# Nanobody substitutions against a Streptomyces HEAT repeat protein

The nanobody covered a mostly helical surface of a HEAT repeat domain-containing protein from Streptomyces. The site ran from an N-terminal loop, across a patch of hydrophobic side chains, to helices rich in aspartate and glutamate. All structures and binding effects described here were predicted by a model, and none is an experimental result.

Target sequence: MSRMPVSASLILEFVRNIAASDPRVRELAADQVTDLASSYSLTDGRVLTGVLATAALCEEDPAALEAQLNAIIQLGPLAEPDMVAILQALDVDELPGELGDYVRDILEG

Starting nanobody: EVQLVESGGGVVQPGGSLRLSCAASGFTISDDSMYWYRQAAGIERELIAAIFSGDTTAYVDSVKGRFTISRDNSENTMYLQMNSLRAEDTGLYYCARIEYVRGPYRRERTKIWGQGTLVTVSS

Predicted structure:
């Protein structure tokens, strides 16, 4: 009884905000996905993983990028290899700080 | 510095209503997601309601349609309106904020809780 069903409208709100123009909105949205990580269906988890991975390819704000990569990690088994494979396009050596380690963990884990 | 203070709990008959408040200090609630949890005796705290940026909400099935989470940004306060209360709703109710901070290695998740407010539903 402790599962919180996530409505389609909330999933779409997360997707919209992951692509928002304000990096603080993108960062918060990724953290909100993380907050509900135990609640998603397989289908919703795959959608969120794909959107987060795609956003990470274009993300120039280090905090938003960290939040997006962390959300993928926290989705755990929902972050299936086919959905995260596009992260191979990131140049992990050019990423600031420890963000490369996130990408390595996602792709190798 | 960051504090949450719950209030509004009490004793109510089945079918009754209560409105819980969560006063926040040290941060601005309008920019954040906020949560209500409850804890029945002998059970871990369970998430029951959430409010996100844009005021979109989510609820567990057992409270959906009966409870409404909201916030008043001018008073920096979140609310839980609880209607059609049942004996099963008895418990300690906590508001919470989840904060993400840089740890030494990774982004760390920290829950910040209030002290809780007791709701007792009995006939």
């Amino acid at each position: 009884m402790s599962r919180m069903p996530v409505s389609a409208s909330l999933i779409l709100e997360f997707v919209r905000n992951i692509a928002a123009s304000d990096p603080r909105v993108r960062e918060l949205a990724a953290d909100q996905v993380t907050d509900l990580a135990s609640s998603y269906s397989l289908t919703d988890g795959r959608v969120l993983t794909g959107v987060l991975a795609t956003a990470a390819l274009c993300e120039e704000d280090p905090a938003a990028l960290e939040a997006q990569l962390n959300a993928i990690i926290q989705l755990g088994p929902l972050a299936e290899p086919d959905m995260v494979a596009i992260l191979q396009a990131l140049d992990v050596d050019e990423l600031p700080g420890e963000l490369g380690d996130y990408v390595r963990d996602i792709l190798e884990g | 510095e960051v504090q949450l203070v719950e209030s509004g709990g009490g004793v109510v008959q089945p079918g009754g209503s209560l409105r819980l408040s969560c006063a926040a200090s040290g941060f601005t609630i309008s920019d954040d997601s906020m949560y209500w949890y409850r804890q029945a005796a002998g059970i871990e705290r369970e998430l029951i309601a959430a409010i996100f940026s844009g005021d979109t909400t989510a609820y567990v099935d057992s409270v959906k349609g009966r409870f409404t989470i909201s916030r008043d940004n001018s008073e920096n306060t979140m609310y839980l309106q609880m209607n059609s209360l049942r004996a099963e709703d008895t418990g300690l109710y906590y508001c919470a904020r989840i904060e993400y901070v840089r740890g030494p290695y990774r982004r760390e998740r920290t829950k910040i809780w209030g002290q809780g407010t007791l709701v007792t539903v009995s006939s």

Each variant was built on, and compared with, the parent sequence, meaning the best design up to that point. Residues are numbered sequentially along each chain, without an antibody numbering scheme. Substituted positions always belong to the nanobody, and target residues are labelled as such.

## CDR1, CDR2 and the edge of CDR3

The first variant combined S to D at position 53 in CDR2 with P to T at position 104 in CDR3. S53 had grazed target E13, N17 and Q32, and P104 had just reached target E98. Engineered into the parent sequence, the pair was predicted to loosen binding greatly. No reliable pose emerged, although an aspartate beside target E13 could have been repelled.

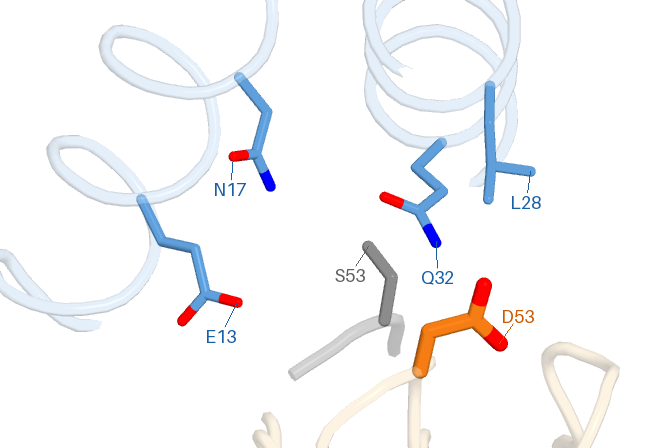
S to D at position 53 is shown near target E13, N17, L28 and Q32, with the old side chain gray, the new one orange and target residues blue. In every panel, a dashed line is a polar contact in that particular model; a bond that most other predictions lack is treated as absent in the text.

Next came Y to F at position 35 in CDR1 and T to S at position 56 in CDR2. Y35 had packed against target D35 and hydrogen-bonded to it, while T56 had rested on target L10 and hydrogen-bonded to target E13. Predicted binding was severely impaired, and the complex could not be placed with confidence. Losing either the tyrosine hydroxyl or the threonine methyl may have contributed.

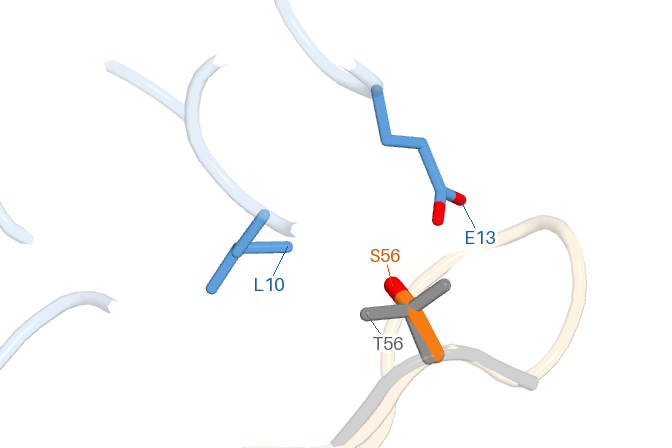
T to S at position 56 is overlaid on the parent pose beside target L10 and E13.

S to G at position 33 in CDR1 was paired with Y to G at position 105 in CDR3. S33 had packed against target Q32, and Y105 had brushed target E98. Introducing both lowered predicted binding. Each glycine only skimmed the same neighbour, and nanobody R109 gained a salt bridge to target D35. Reduced packing or greater loop flexibility may have outweighed that gain.

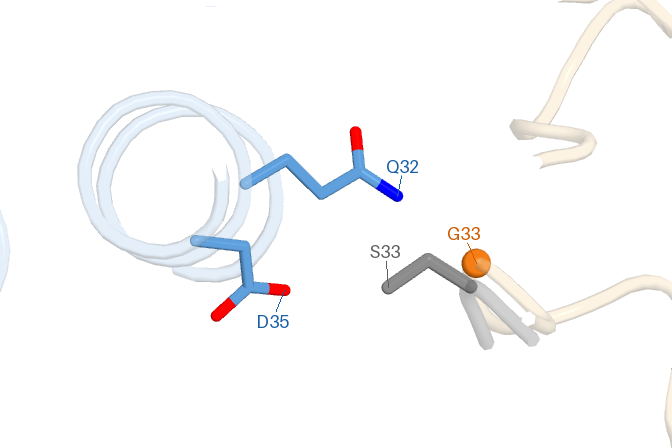
S to G at position 33 is shown with target Q32 and D35.

S to G at position 33 was then combined with D to G at position 55 and T to G at position 56. S33 had met target Q32, T56 had met target L10 and E13, and D55 in CDR2 had lacked a steady partner. This variant's predicted affinity rose above that of the parent sequence, and all three substitutions were carried forward. G56 hydrogen-bonded to target E13 through its backbone, while G55 grazed that residue and G33 grazed target Q32. Less bulk and negative charge may have let CDR2 settle against the glutamate, but no substitution was tested alone.

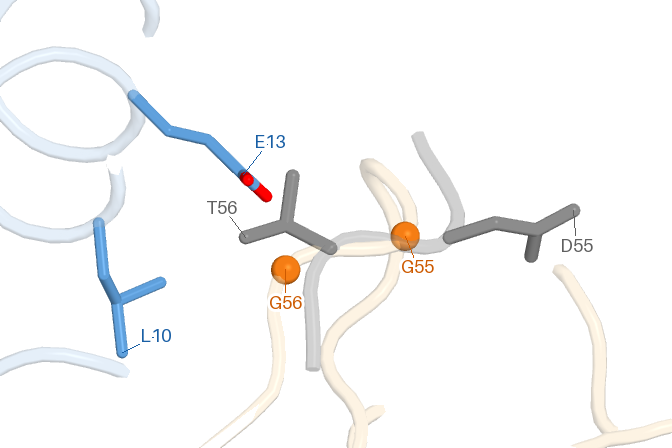
T to G at position 56 and D to G at position 55 are shown with target L10 and E13.

## The acidic helices

Y to H at position 35 came with R to V at position 106 in CDR3. Y35 had hydrogen-bonded to target D35, and R106 had lain against target Y102 while forming a salt bridge to target D105. In the parent sequence, these changes were predicted to weaken binding sharply. No dependable pose was found. Histidine may have been too short to replace tyrosine, and valine could not supply a salt bridge.

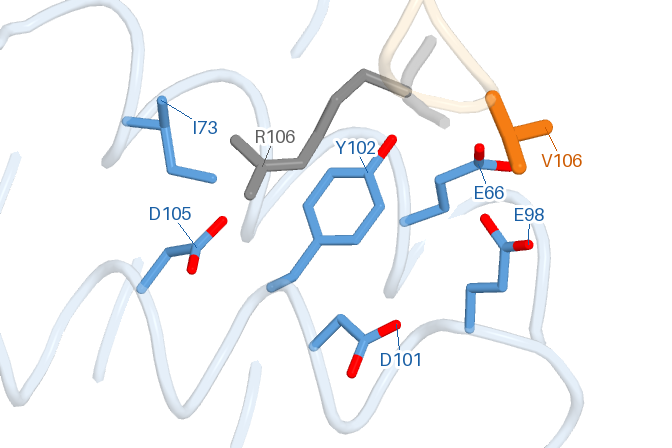
R to V at position 106 is shown with target E66, E98, D101, Y102 and D105.

One CDR3 variant carried R to A at position 102, R to F at position 107 and R to N at position 109. R102 had paired with target E66, and R109 had grazed target D35. R107 had formed salt bridges to target E27, D31 and E66, packed against target E66, A67 and N70, and made a backbone hydrogen bond to target Y102. Computed binding was greatly impaired, with no trustworthy pose. Stripping positive charge from a loop facing so many carboxylates was the likely cause.

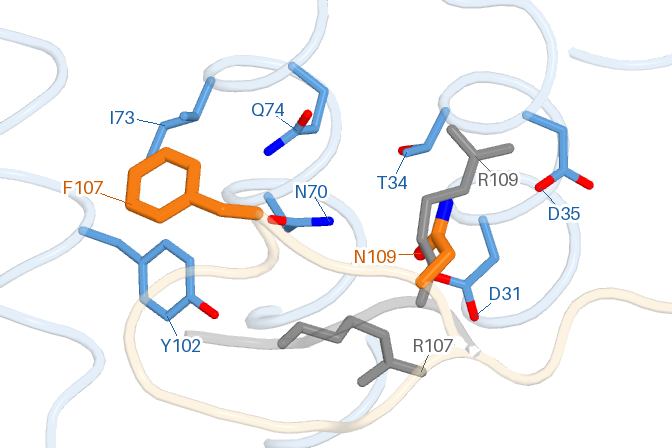
R to F at position 107 and R to N at position 109 are overlaid on the parent pose near target D31, D35, N70 and Y102.

Y to W at position 35 was joined by I to T at position 98 in CDR3. Both old residues had faced target D35, Y35 with a hydrogen bond and I98 with only a light touch. Introducing the pair reduced predicted binding. W35 packed against target D35 and L36 without the hydrogen bond, while T98 packed against and hydrogen-bonded to target D35. The new bond apparently could not replace the tyrosine's.

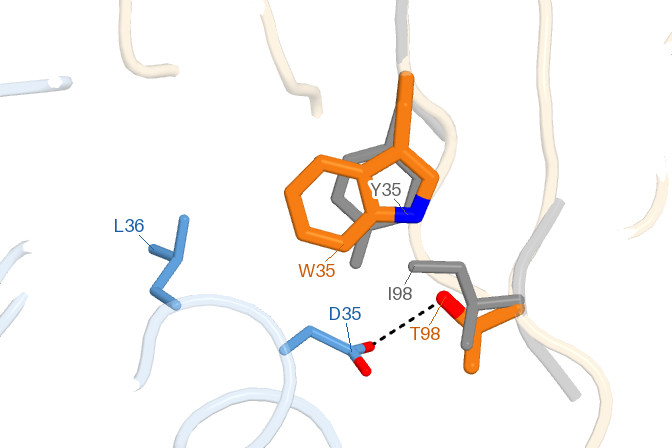
Y to W at position 35 and I to T at position 98 are shown with target D35 and L36.

## The hydrophobic patch and neighbouring carboxylates

Y to I at position 35 accompanied F to N at position 52 in CDR2. Y35 had engaged target D35, and F52 had nestled among target L10, F14, Q32 and L36. The variant's affinity was predicted to sink far below that of the parent sequence, and its pose was unresolved. Isoleucine offered no hydroxyl, and the small, polar asparagine probably suited the hydrophobic patch poorly.

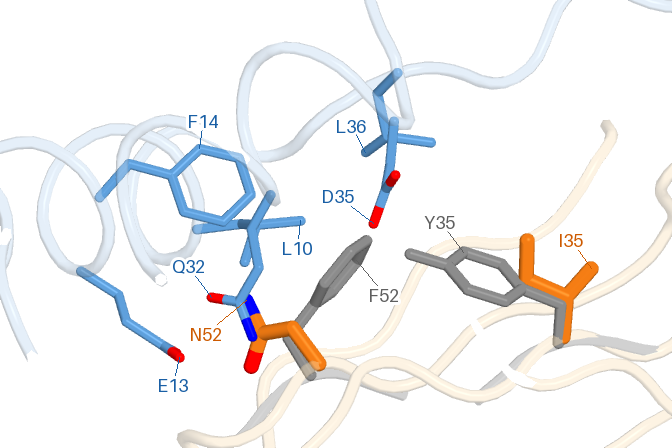
F to N at position 52 and Y to I at position 35 are overlaid on the parent pose near target L10, F14, Q32, D35 and L36.

Another variant had Y to T at position 35, F to Y at position 52 and S to G at position 53. Y35 had bonded to target D35, F52 had covered the hydrophobic patch, and S53 had skimmed target E13, L28 and Q32. Engineered into the parent sequence, the set loosened modelled binding drastically and left no reliable pose. Threonine's hydroxyl may have fallen short of target D35, and the added hydroxyl at position 52 may have been costly to bury.

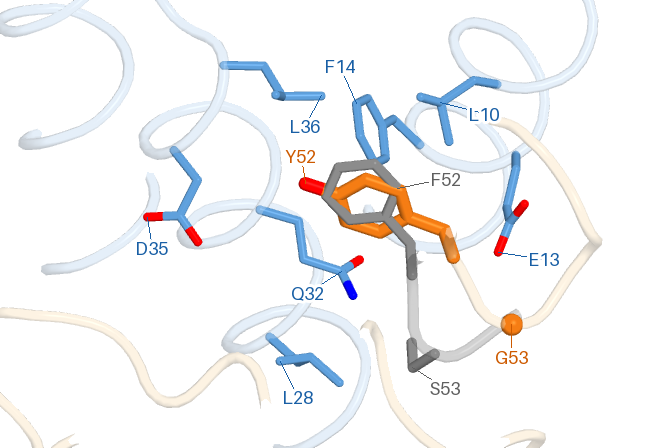
F to Y at position 52 and S to G at position 53 are shown with target L10, E13, F14, L28, Q32 and L36.

D to S at position 32 in CDR1 was tried with R to Y at position 106 and R to N at position 107. D32 had grazed target L28 and Q32, R106 had paired with target D105, and R107 with target E27, D31 and E66. Binding was predicted to be heavily impaired. No pose could be trusted, but the loss of both positive charges was a plausible reason.

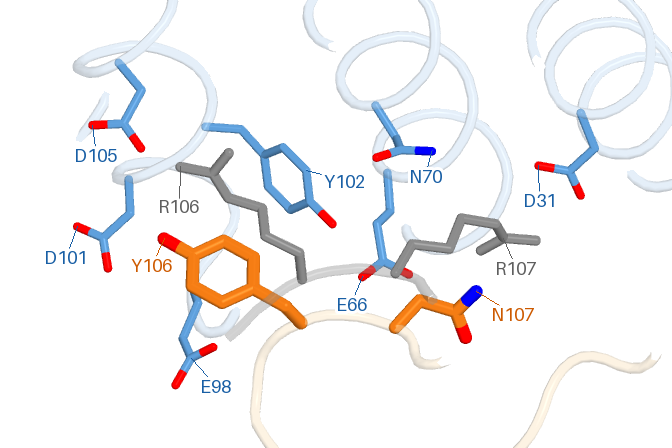
R to N at position 107 and R to Y at position 106 are overlaid on the parent pose near target D31, E66, N70, Y102 and D105.

F to W at position 52 was paired with S to R at position 53. F52 had packed against target L10, F14, Q32 and L36, whereas S53 had made only glancing contacts. Introducing both lowered predicted binding by a wide margin. The pose shifted: W52 kept only target F14 and Q32, R53 leaned on target L28, and nanobody E46 met target M4. Nanobody G54 and G56 lost their backbone hydrogen bonds to target E13, and nanobody A58 left target M4. The larger side chains seem to have levered CDR2 out of place.

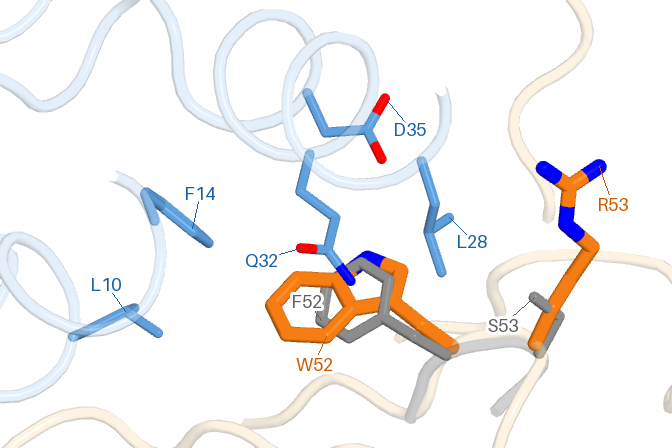
F to W at position 52 and S to R at position 53 are shown near target L10, F14, L28 and Q32, with the parent nanobody laid onto the new pose.

D to L at position 32 came with R to N at position 107. D32 had brushed target L28 and Q32, and R107 had bridged target E27, D31 and E66. This variant's computed affinity fell far below that of the parent sequence, with no convincing pose. Nanobody R106 was retained here, which suggested that it could not compensate for losing R107, although position 32 may also have mattered.

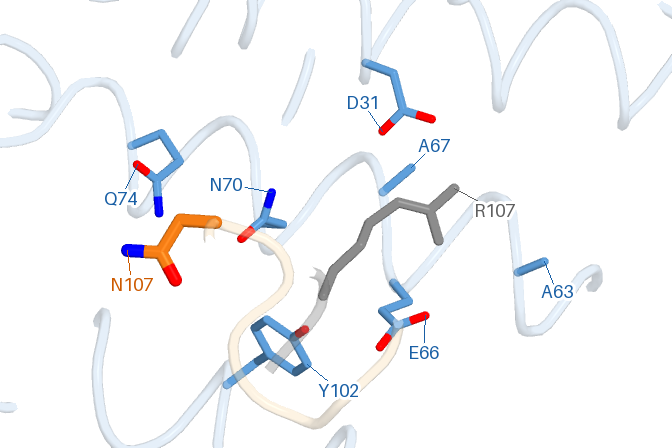
R to N at position 107 is overlaid on the parent pose near target D31, E66, A67, N70 and Y102.

## The target's N-terminal loop and the interface rim

S to P at position 53 was combined with A to F at position 58, both in CDR2. S53 had skimmed target E13, L28 and Q32, and A58 had packed against target M4 alone. Engineered into the parent sequence, the pair tightened predicted binding, and both were carried forward. P53 kept the same light contacts, while F58 reached target M4, V6, L36 and S39. In the framework, D61 gained packing against target M4, L47 lost it, and V60 left target S2. Wider hydrophobic contact was a likely reason, though proline may also have stiffened the loop.

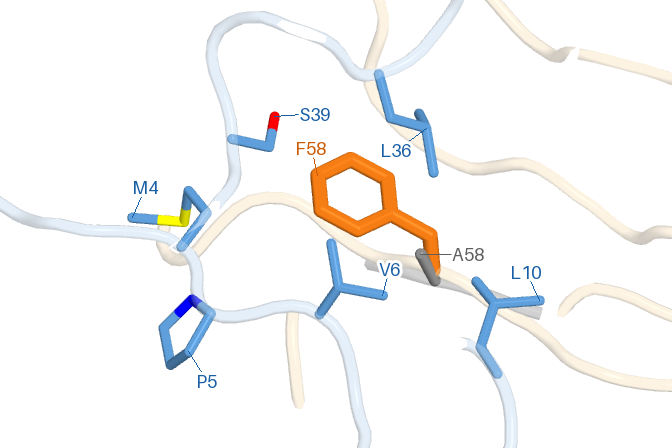
A to F at position 58 is shown with target M4, P5, V6, L10, L36 and S39.

Y to G at position 105 and E to Q at position 108 changed CDR3 residues that had no stable target contact. Predicted binding was about the same, and the parent sequence was retained. G105 grazed target E66, Q108 remained unengaged, and nanobody R109 gained a salt bridge to target D35. Both replaced side chains appeared dispensable.

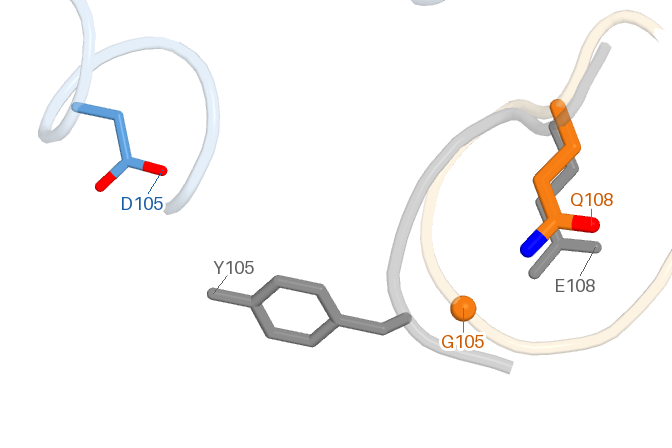
Y to G at position 105 and E to Q at position 108 are shown with target D105.

D to L at position 31 in CDR1 was tried alongside Y to G at position 105. Nanobody D31 had just reached target L28, and Y105 had lacked a steady partner. Introducing the pair left modelled binding essentially intact, and neither was adopted. L31 still only brushed target L28, and G105 brushed target E98. The leucine was probably too peripheral to add useful packing.

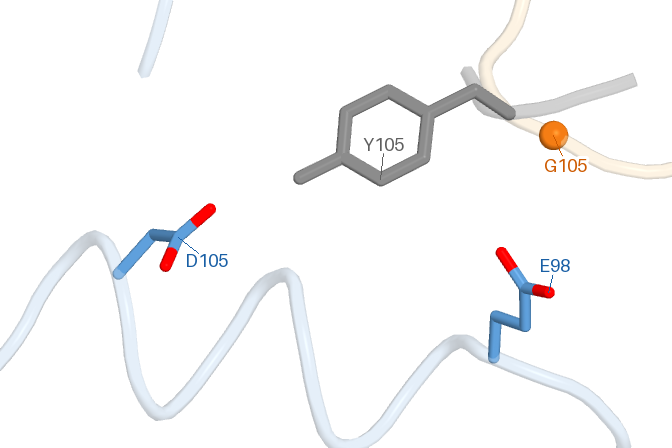
Y to G at position 105 is shown with target E98 and D105.

## CDR2 and CDR3 across the site

G to A at position 54 in CDR2 came with P to F at position 104 and Y to G at position 105. The G54 backbone had hydrogen-bonded to target E13, while the other two had made no lasting contact. The variant's predicted affinity sank below that of the parent sequence. A54 kept the bond and packed against target E13, F104 found no partner, and G105 grazed target E98. Nanobody F58 gained target P5, and nanobody K64 hydrogen-bonded to the backbone of target M4 as nanobody D61 lost its packing there. These contacts did not explain the decline.

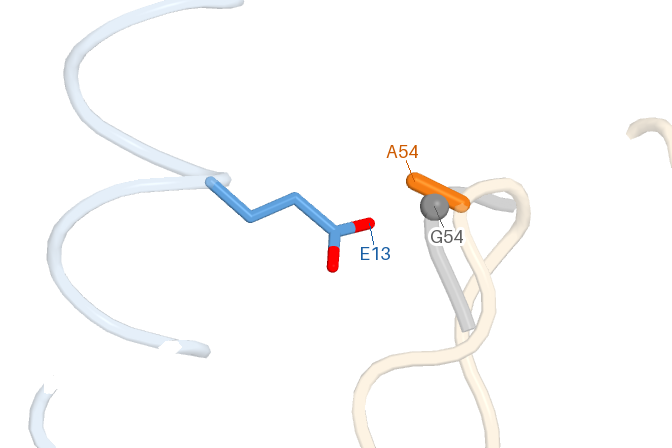
G to A at position 54 is shown with target E13.

T to V at position 57 in CDR2 accompanied F to D at position 58. T57 had skimmed target S7 and L10, and F58 had packed against target M4, V6, L36 and S39. Placed in the parent sequence, the pair loosened predicted binding. V57 kept the same faint contacts, D58 only grazed target V6, L10, L36 and S39, and nanobody D61 gained target R3. A short, charged side chain was probably a poor match for this largely nonpolar surface.

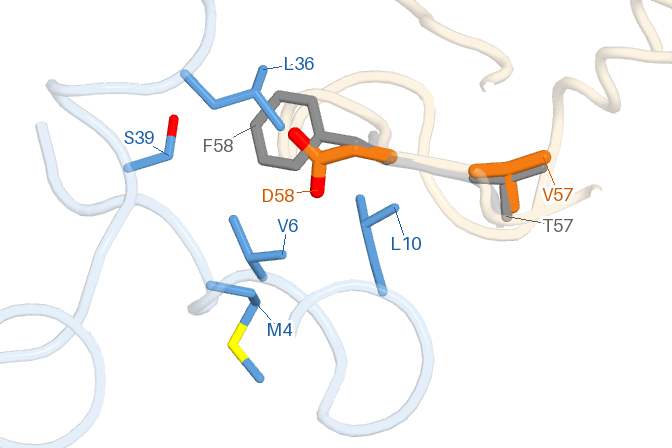
F to D at position 58 and T to V at position 57 are shown with target M4, V6, L10, L36 and S39.

F to V at position 58 was paired with R to Q at position 107. F58 had spanned target M4, V6, L36 and S39, and R107 had bridged target E27, D31 and E66. Modelled binding was severely impaired. V58 held only target M4, and Q107 had no stable contact. Nanobody D61, I98 and R106 lost packing against target M4, D35 and Y102, respectively. Nanobody L47 regained target M4, and nanobody Y105 packed against target Y102 and hydrogen-bonded to target D105. Those gains apparently could not offset losses at both ends of the site.

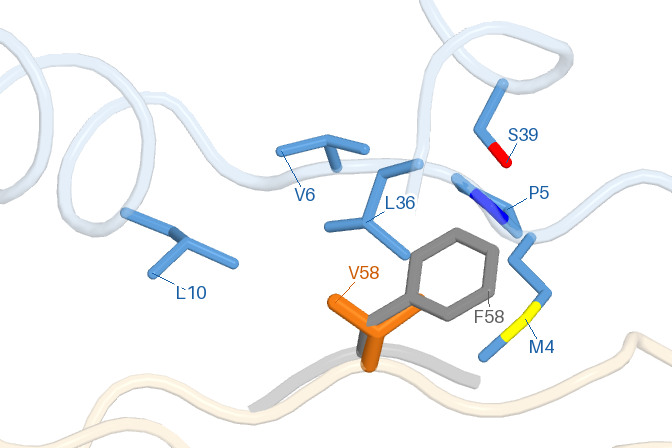
F to V at position 58 is shown with target M4, P5, V6, L10, L36 and S39.

G to S at position 54 was combined with E to Q at position 108. G54 had made a backbone hydrogen bond to target E13, and E108 had lacked a steady partner. Introducing both lowered predicted binding. S54 packed against and hydrogen-bonded to target E13, but nanobody G56 lost its bond there, and Q108 stayed free. Nanobody Y100 gained a hydrogen bond to the backbone of target D31, and nanobody R109 a salt bridge to target D35. Together with the alanine variant, this hinted that the turn favored a backbone shape most accessible to glycine.

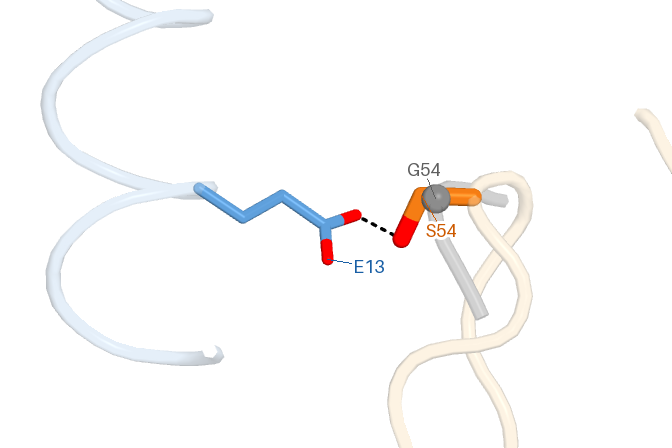
G to S at position 54 is shown with target E13.

## The whole interface

The best design overall carried S to G at position 33, S to P at position 53, D to G at position 55, T to G at position 56 and A to F at position 58. It was predicted to bind far better than the starting nanobody, with moderate confidence in the modelled interface.

Final nanobody: EVQLVESGGGVVQPGGSLRLSCAASGFTISDDGMYWYRQAAGIERELIAAIFPGGGTFYVDSVKGRFTISRDNSENTMYLQMNSLRAEDTGLYYCARIEYVRGPYRRERTKIWGQGTLVTVSS

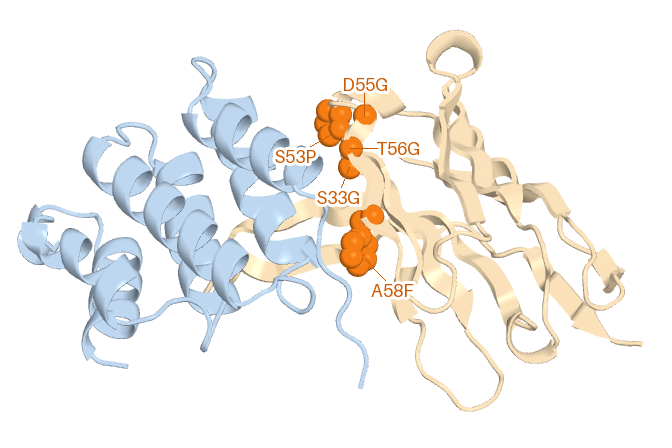
The whole final complex is shown with the target pale blue, the nanobody pale orange and side chains that differ from the start as orange spheres.

The predictions favored a binder that met the target's hydrophobic surface with aromatic rings and its acidic helices with arginines, although the role of each position was inferred from grouped substitutions. In CDR2, phenylalanine suited position 52, against target L10, F14, Q32 and L36, and position 58, against target M4, V6, L36 and S39. Between them, glycines at positions 54 and 56 offered backbone hydrogen bonds to target E13. Tyrosines at positions 35 and 100 hydrogen-bonded to target D35, with nanobody I98 packed alongside, though position 100 was never varied. In CDR3, R107 bridged target E27, D31 and E66, R106 engaged target Y102 and D105, and R102 paired with target E98 in the final model.

The predictions disfavored variants that replaced nanobody Y35 or F52, removed the charge at position 106 or 107, added a side chain at position 54, or traded the ring at position 58 for a small or acidic residue. Changes at positions 31, 105 and 108 could be tolerated, but brought no predicted gain in binding.